The binder covers a mostly helical surface of the competence protein ComFB from Bacillales, along with a short adjoining loop. Leucine and isoleucine side chains lie here among polar and charged ones. The binder is a nanobody of 119 residues that reaches this surface with all three CDRs.

Target sequence: MPIYNVMEEIVKNVLDENIEQLHLSCTCKRCRNDILAISLNKLPPHYIVNKDSSPYIRAAYTADRQGATNILSTVIQAAEIVAKNKRCGN

Starting nanobody: QVQLVESGGGLVQPGGSLRLSCAASGSIQPPALMGWYRQAPGEQRESVASMLRYGAEYYADSVKGRFTISRDNAKNTVALQMNSLKPEDTAVYYCHALVIEFVRLERYWGQGTQVTVSS

Predicted structure:
């Protein structure tokens, strides 16, 4: 029976919504995945068994002002780390 | 509410240098991004240079090698060293910041400072 980390979708959405404003030197698939991985490793996971619960949990995270700020800050920091140490060869 | 105050513009001859400075107030943490846009008469505002909180830099192709951006996070300031200035660099330069507010990045602008490169 699969389990799901709700943070994966939250972090991906945060990156996708903000990445263009950051003027990163590379936004290829590898760099985006590196940013996601670094971000997820710095954030507490939120595992669920029933994927139908995911929308409610995501809404709770976006309503939590400090939590939402922390997620965005973490993603931006990860983006900066990747921009300084690209692994995509571009 | 974040406020941005620019200084350092003026009139300079071609080949000269200017240093722009901008201070952000009203933000407890350093902005996620600080930088500079410019707008010449009759043209669209364009990005010139920016720096993320921990030093990742961006430069427009037209200024690479001539302009250098720097930040001081303790003072929430950004500076733009503009060397080898050309008449086409003549514009109003706007300080700009992206600040993390809740779920999104909020964009703030300074009032602008005039840079004129002319004989």
């Amino acid at each position: 029976m699969p389990i799901y980390n709700v943070m994966e979708e939250i972090v991906k959405n945060v990156l996708d919504e903000n990445i263009e404003q950051l003027h990163l030197s590379c936004t290829c698939k590898r760099c985006r995945n590196d940013i996601l991985a670094i971000s997820l490793n710095k954030l507490p996971p939120h595992y669920i068994v029933n994927k139908d619960s995911s929308p409610y949990i995501r809404a709770a995270y976006t309503a939590d002002r400090q939590g939402a700020t922390n997620i965005l800050s973490t993603v931006i920091q990860a983006a900066e780390i990747v921009a300084k140490n690209k692994r995509c060869g571009n | 509410q974040v406020q941005l105050v620019e200084s350092g513009g003026g009139l300079v001859q071609p080949g000269g240098s200017l240093r722009l400075s901008c201070a952000a107030s009203g933000s407890i943490q350093p902005p996620a991004l600080m930088g500079w846009y410019r707008q010449a008469p009759g043209e669209q505002r364009e990005s010139v240079a920016s720096m993320l909180r921990y030093g990742a830099e961006y430069y427009a192709d037209s200024v690479k090698g001539r302009f250098t951006i720097s930040r001081d996070n303790a003072k929430n300031t950004v500076a733009l060293q503009m060397n080898s200035l050309k008449p086409e660099d003549t514009a109003v330069y706007y300080c700009h910041a992206l600040v993390i507010e809740f779920v999104r990045l909020e964009r703030y602008w300074g009032q602008g400072t005039q840079v004129t490169v002319s004989s």

Every structure and every effect on binding below comes from a prediction model, so treat them as plausible estimates that nobody has measured. Numbering is sequential along each chain and follows no antibody scheme. Substitutions are always in the nanobody, and each trial is built on and compared with the current lead, initially the starting design.

## Trial 1: R53I and V103A

Arg53 in CDR2 only grazes the target's Ser73 and Glu80, while Val103 in CDR3 rests on target Ala68. Together the substitutions are predicted to be beneficial, and both enter the current lead.

Position 53 gains a backbone hydrogen bond to Glu80. Ala103 keeps the Ala68 contact and takes over the backbone hydrogen bond to target Thr69 from its neighbor Phe102. The smaller side chain may let CDR3 settle closer, though this trial cannot divide the credit.

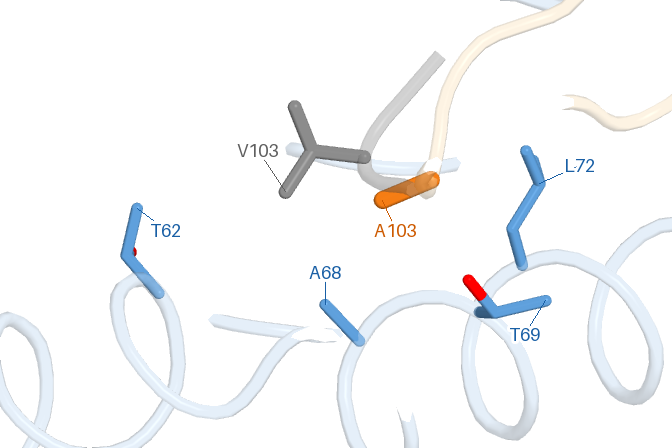
V103A near target Ala68 and Thr69, with the old side chain in gray, the new one in orange and target residues in blue. Here and below, any dashes link polar atoms that lie close in one sampled model; a bond that most other predictions lack is treated as absent in the text.

## Trial 2: A32L

Ala32 in CDR1 packs against the target's Ile76. Enlarging it to leucine is predicted to be strongly deleterious.

Leu32 still touches Ile76, but the binder's Ile53 loses its backbone hydrogen bond to target Glu80. Probably there is little spare room here, and the extra bulk disturbs the neighboring CDR2.

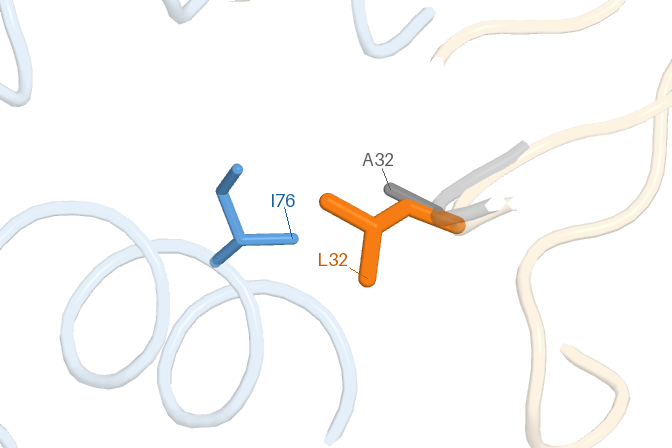
A32L beside target Ile76.

## Trial 3: L52M

Leu52 in CDR2 lies against target Glu80. Methionine here is predicted to be beneficial and is carried forward.

Met52 packs on the same glutamate, while the binder's framework residues Tyr37 and Ser47 lose contacts with target His23. The contacts alone do not explain the gain. A flexible, unbranched side chain may simply fit this space better.

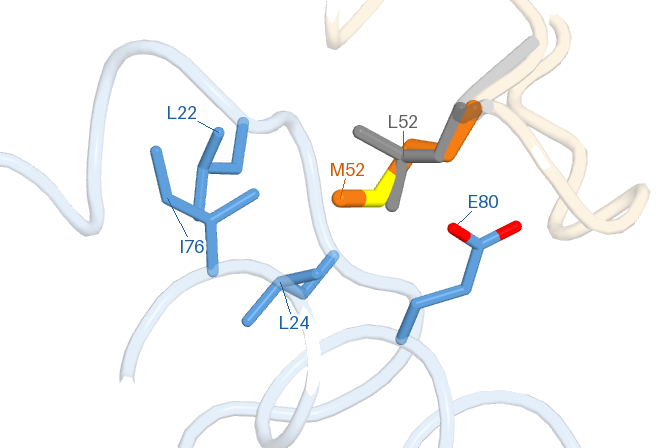
L52M among target Leu22, Leu24, Ile76 and Glu80.

## Trial 4: M52G

This substitution removes the methionine side chain that packs on target Glu80. The predicted effect is deleterious, so Met52 stays.

Gly52 hardly reaches Glu80. The binder's Tyr37 picks up contacts with target His23, and Tyr54 with target Gln77, but these apparently cannot make up for the lost packing and a floppier CDR2.

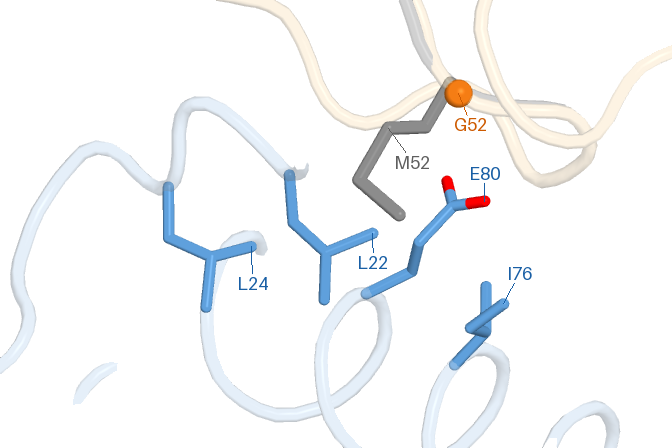
M52G with target Leu22, Leu24, Ile76 and Glu80.

## Trial 5: Y58W

Tyr58 in CDR2 leans on His23 in the target's loop. Swapping in tryptophan is predicted to be neutral, and the current lead is unchanged.

Trp58 packs on the same histidine and finds no new partner, so the larger ring seems to add little.

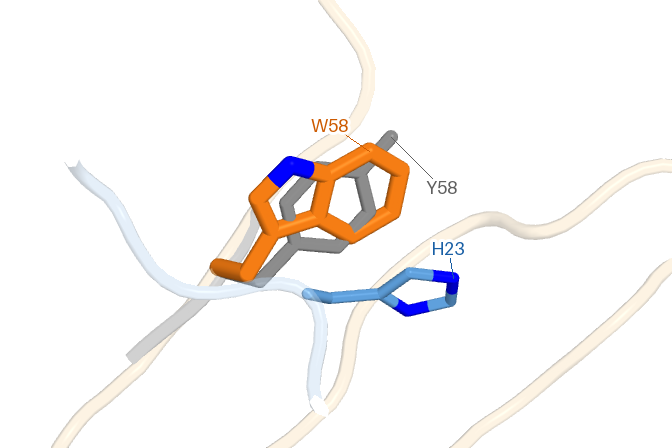
Y58W next to target His23.

## Trial 6: Y54H and Y58L

Tyr54 in CDR2 packs on target Glu80 and makes backbone hydrogen bonds with Glu80 and Lys84. Tyr58 contacts target His23. The pair comes out neutral in the prediction, and neither is kept.

His54 preserves the tyrosine's contacts and adds a side-chain hydrogen bond to Glu80, while Leu58 shifts to target Leu24. The binder also gains contacts with target His23 and Gln21. However, its Ile53 loses the bond to Glu80, and its Ile100 and Leu105 come off target Ile76. Gains and losses plausibly cancel.

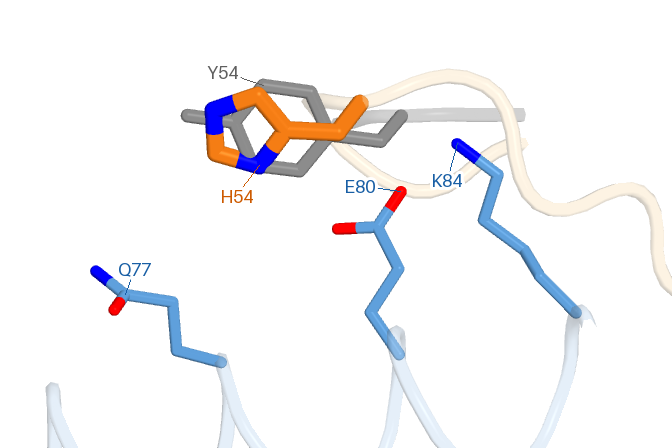
Y54H near target Gln77, Glu80 and Lys84.

## Trial 7: S50A and G55S

Both positions are in CDR2, where Ser50 brushes target His23 and the Gly55 backbone hydrogen-bonds to target Glu80. This combination is predicted to be deleterious and is dropped.

Ala50 has no stable target contact, Ser55 retains the backbone bond, and the binder's Tyr37 gains a hydrogen bond to His23. The turn may prefer glycine's conformational freedom, or the Ser50 hydroxyl may matter. The trial cannot separate these possibilities.

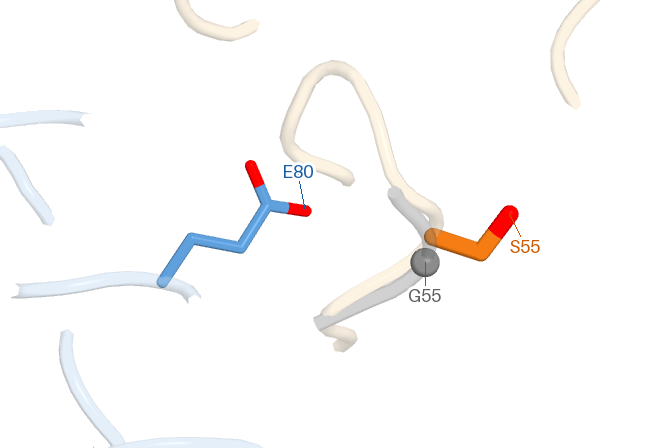
G55S beside target Glu80.

## Trial 8: Y54L

Tyr54, with its packing on target Glu80 and backbone bonds to Glu80 and Lys84, now changes alone. Leucine is predicted to be neutral, and tyrosine remains.

All those contacts survive. This suggests that the position works largely through its main chain and does not need an aromatic ring.

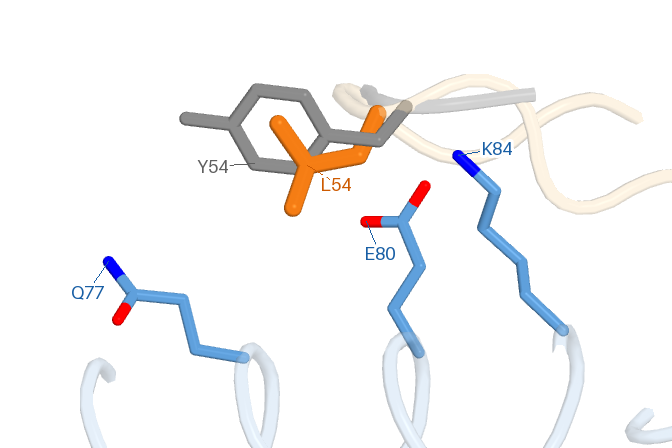
Y54L with target Gln77, Glu80 and Lys84.

## Trial 9: F102L

Phe102 in CDR3 packs against the target's Arg65. The prediction for leucine is neutral, leaving the current lead as it is.

Leu102 only skims Arg65 and Thr69, and the binder's Tyr37 gains packing on target His23. Since losing the ring has no clear cost, its contact with the arginine is probably worth little.

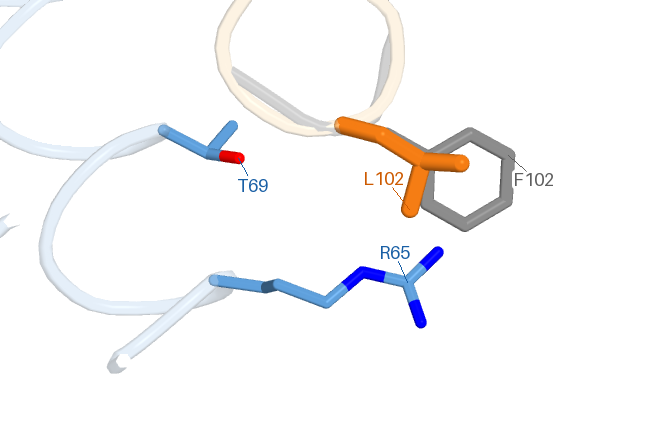
F102L near target Arg65 and Thr69.

## Trial 10: A103V

Ala103 touches target Ala68, and its backbone hydrogen-bonds to target Thr69. Restoring the original valine is predicted to be deleterious, so alanine is retained.

Val103 keeps the Ala68 contact but loses the Thr69 bond, although the binder's Ser47 gains a bond to target His23. This reversal isolates position 103 and suggests that alanine contributed in trial 1. Valine's branched side chain likely holds the backbone away from the helix.

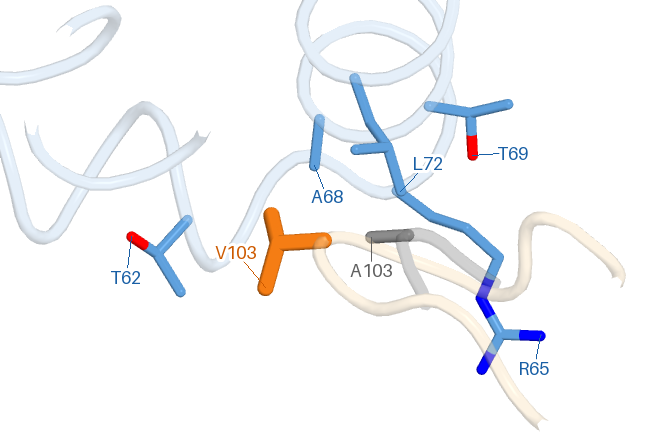
A103V with target Arg65, Ala68, Thr69 and Leu72.

## Trial 11: L33G and Y58K

Leu33 in CDR1 packs on target Leu22, and Tyr58 on neighboring target His23. Changing both is predicted to be severely deleterious.

Gly33 makes no lasting contact, while Lys58 lies along target His23 and Ser25. Other binder residues find new partners, including Leu98 on Leu22 and Leu105 on target Gln21. Losing the leucine-to-leucine packing is a plausible cause, but the lysine could share the blame.

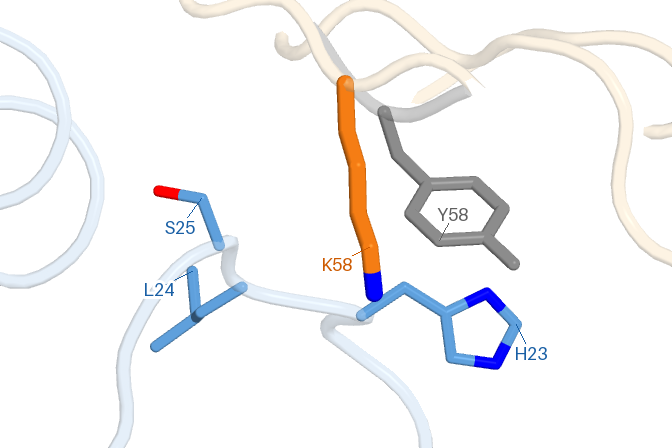
Y58K beside target His23, Leu24 and Ser25.

## Trial 12: Y54W and R104K

Tyr54 sits against target Glu80, with backbone bonds to it and Lys84. Arg104 in CDR3 makes only glancing contact with target Leu72. A deleterious effect is predicted, and both substitutions are set aside.

Trp54 and Lys104 reproduce the old contacts, and the binder's Ser47 adds a hydrogen bond to target His23. Nothing in these contacts explains the decline or shows which substitution causes it.

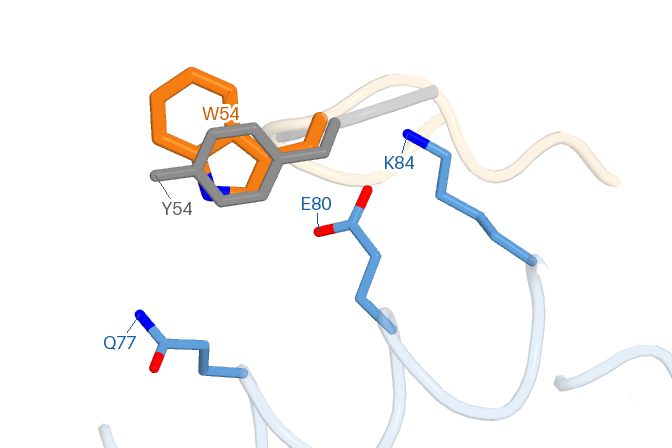
Y54W near target Gln77, Glu80 and Lys84.

## Trial 13: L105R

Leu105 in CDR3 packs between the target's Asn18 and Ile76. Arginine is predicted to be highly deleterious.

The model can no longer place the nanobody with confidence, so there are no new contacts to interpret. The likely problem is replacing a snug hydrophobic side chain with a long, charged one that is costly to bury.

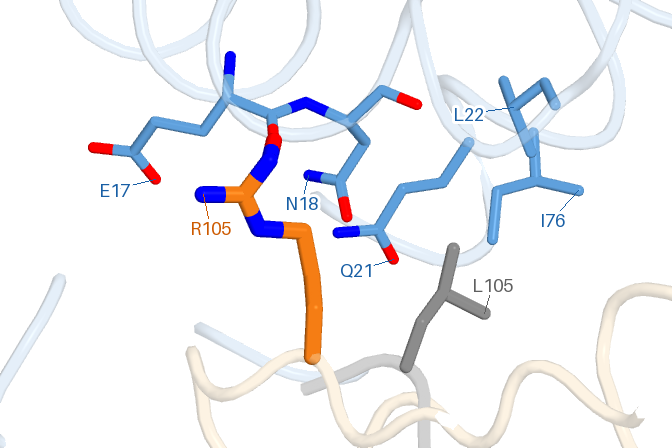
L105R among target Asn18, Gln21, Leu22 and Ile76.

## Trial 14: I53V and F102G

Ile53 has a backbone hydrogen bond to target Glu80, and Phe102 rests on target Arg65. Shrinking both is predicted to be neutral, and the current lead stands.

Val53 now barely reaches Glu80. Gly102 takes the backbone bond to target Thr69, while the binder's Ala103 loses both that bond and its packing on target Ala68. CDR3 seems able to rearrange without the phenyl ring, though opposing effects of the two substitutions could be hidden.

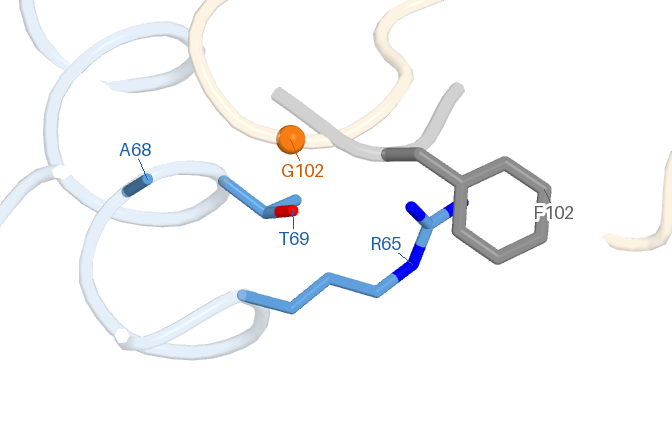
F102G with target Arg65, Ala68 and Thr69.

## Trial 15: Y54N and L105S

Tyr54 contacts target Glu80 and Lys84, and Leu105 contacts target Asn18 and Ile76. Making both small and polar has a large deleterious effect in the prediction.

No reliable binding pose emerges. Ser105 is the stronger suspect, because position 54 tolerates leucine whereas replacing Leu105 alone was very costly. Asn54 is not tested separately, so it may contribute too.

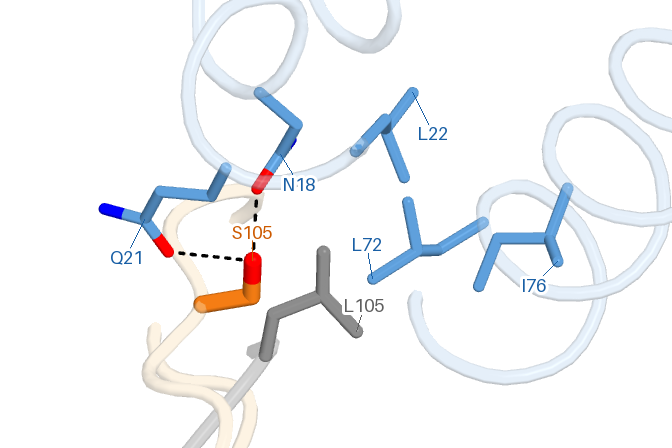
L105S among target Asn18, Leu22, Leu72 and Ile76.

## Trial 16: M52V and R107Y

Met52 packs on target Glu80, while Arg107 in CDR3 lightly touches target Gln21. These substitutions are predicted to be strongly deleterious together.

The nanobody's placement becomes too uncertain to read contacts from. Valine may be too short to fill methionine's space, which would fit the glycine result, but Tyr107 could also be responsible.

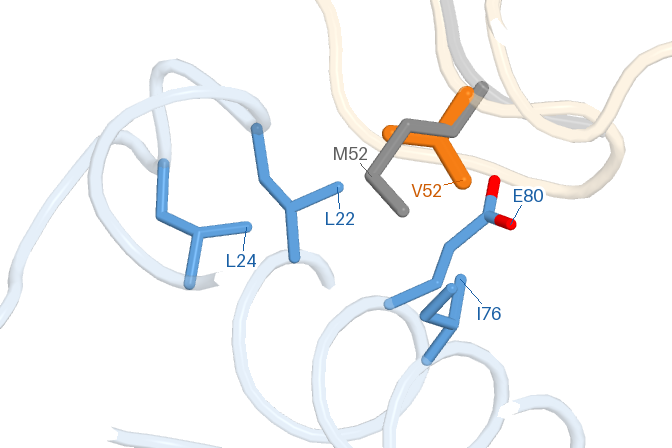
M52V, with the variant superimposed on the earlier design's pose, near target Leu22, Leu24, Ile76 and Glu80.

## Trial 17: Y58H

Here histidine replaces the tyrosine that packs on target His23. The change is predicted to be neutral and is not adopted.

His58 scarcely touches His23, and the binder's Tyr37 gains a hydrogen bond to that residue. With both larger and smaller rings tolerated, close packing at position 58 appears to matter little.

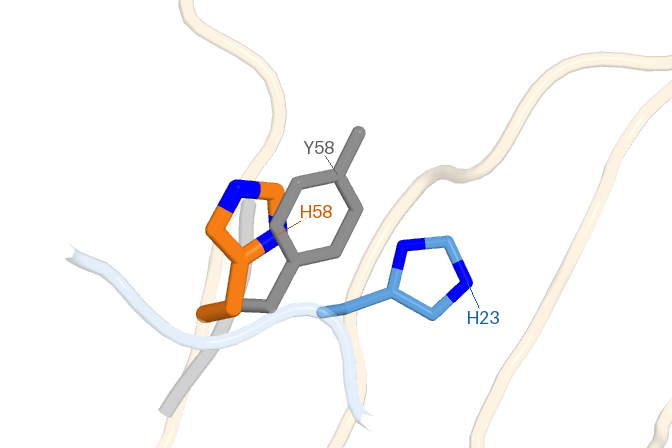
Y58H next to target His23.

## Trial 18: L33G

Leu33, which packs on target Leu22, now becomes glycine with Tyr58 left in place. On its own, this is predicted to be deleterious.

Gly33 again has no steady partner. The binder's Leu98 reaches Leu22 and its Tyr37 engages target His23, apparently without making up the loss. The penalty is smaller than in trial 11, suggesting that Lys58 added to the cost there.

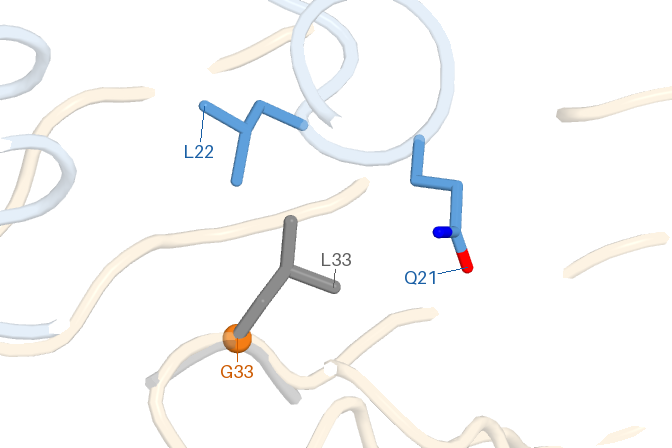
L33G beside target Gln21 and Leu22.

## Trial 19: F102D

Phe102, lying against target Arg65, is replaced by aspartate. This is predicted to be beneficial, and the variant becomes the current lead.

Asp102 forms a salt bridge with Arg65. Leucine was neutral here, as was glycine alongside I53V, so the gain probably comes from the complementary charge and not simply from removing bulk.

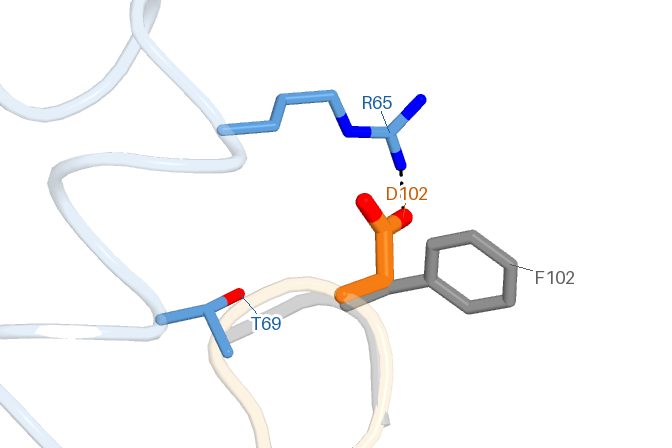
F102D near target Arg65 and Thr69.

## The resulting design

The best design overall carries L52M, R53I, F102D and V103A. It is predicted to bind far better than the starting nanobody, with a confidently modelled interface.

Final sequence: QVQLVESGGGLVQPGGSLRLSCAASGSIQPPALMGWYRQAPGEQRESVASMMIYGAEYYADSVKGRFTISRDNAKNTVALQMNSLKPEDTAVYYCHALVIEDARLERYWGQGTQVTVSS

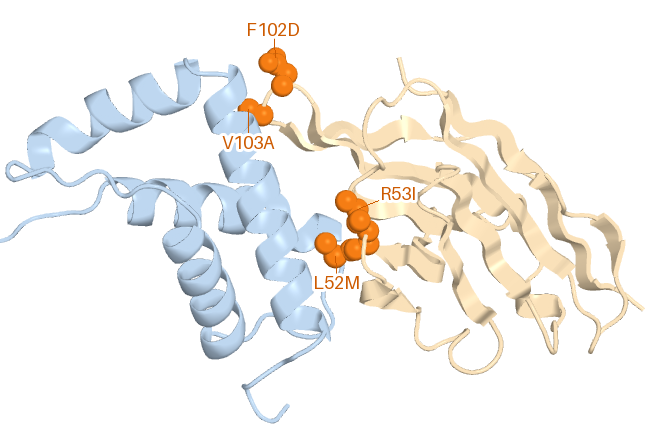
The whole final complex, with the target in pale blue, the binder in pale orange and the side chains that differ from the start as orange spheres.

## What this target wants from a binder

The predictions favor hydrophobic cover over the target's Leu22 and Ile76. Binder Leu33 covers the first and Leu105 the second, helped by Ile100, which also spans target Leu72 and Ser73 but is never varied. Nearby, binder position 32 does much better as alanine than as leucine.

Around target Glu80 and Lys84, the modelled interface relies on backbone hydrogen bonds from binder residues 53 to 56, with a long, flexible methionine preferred at 52. Ile53 and Gly55 are sensible to keep, although neither is tested alone. Position 54 accepts tyrosine or leucine, and position 58 accepts several aromatic rings.

At the CDR3 tip, the predictions favor aspartate at 102 to pair with target Arg65, and a small alanine at 103 whose backbone can reach target Thr69. They argue against charged or polar residues at 105, glycine at 33 or 52, and added bulk at 32 or 103. Extra framework contacts with target His23 are a poor guide, since they also appear in variants predicted to bind worse.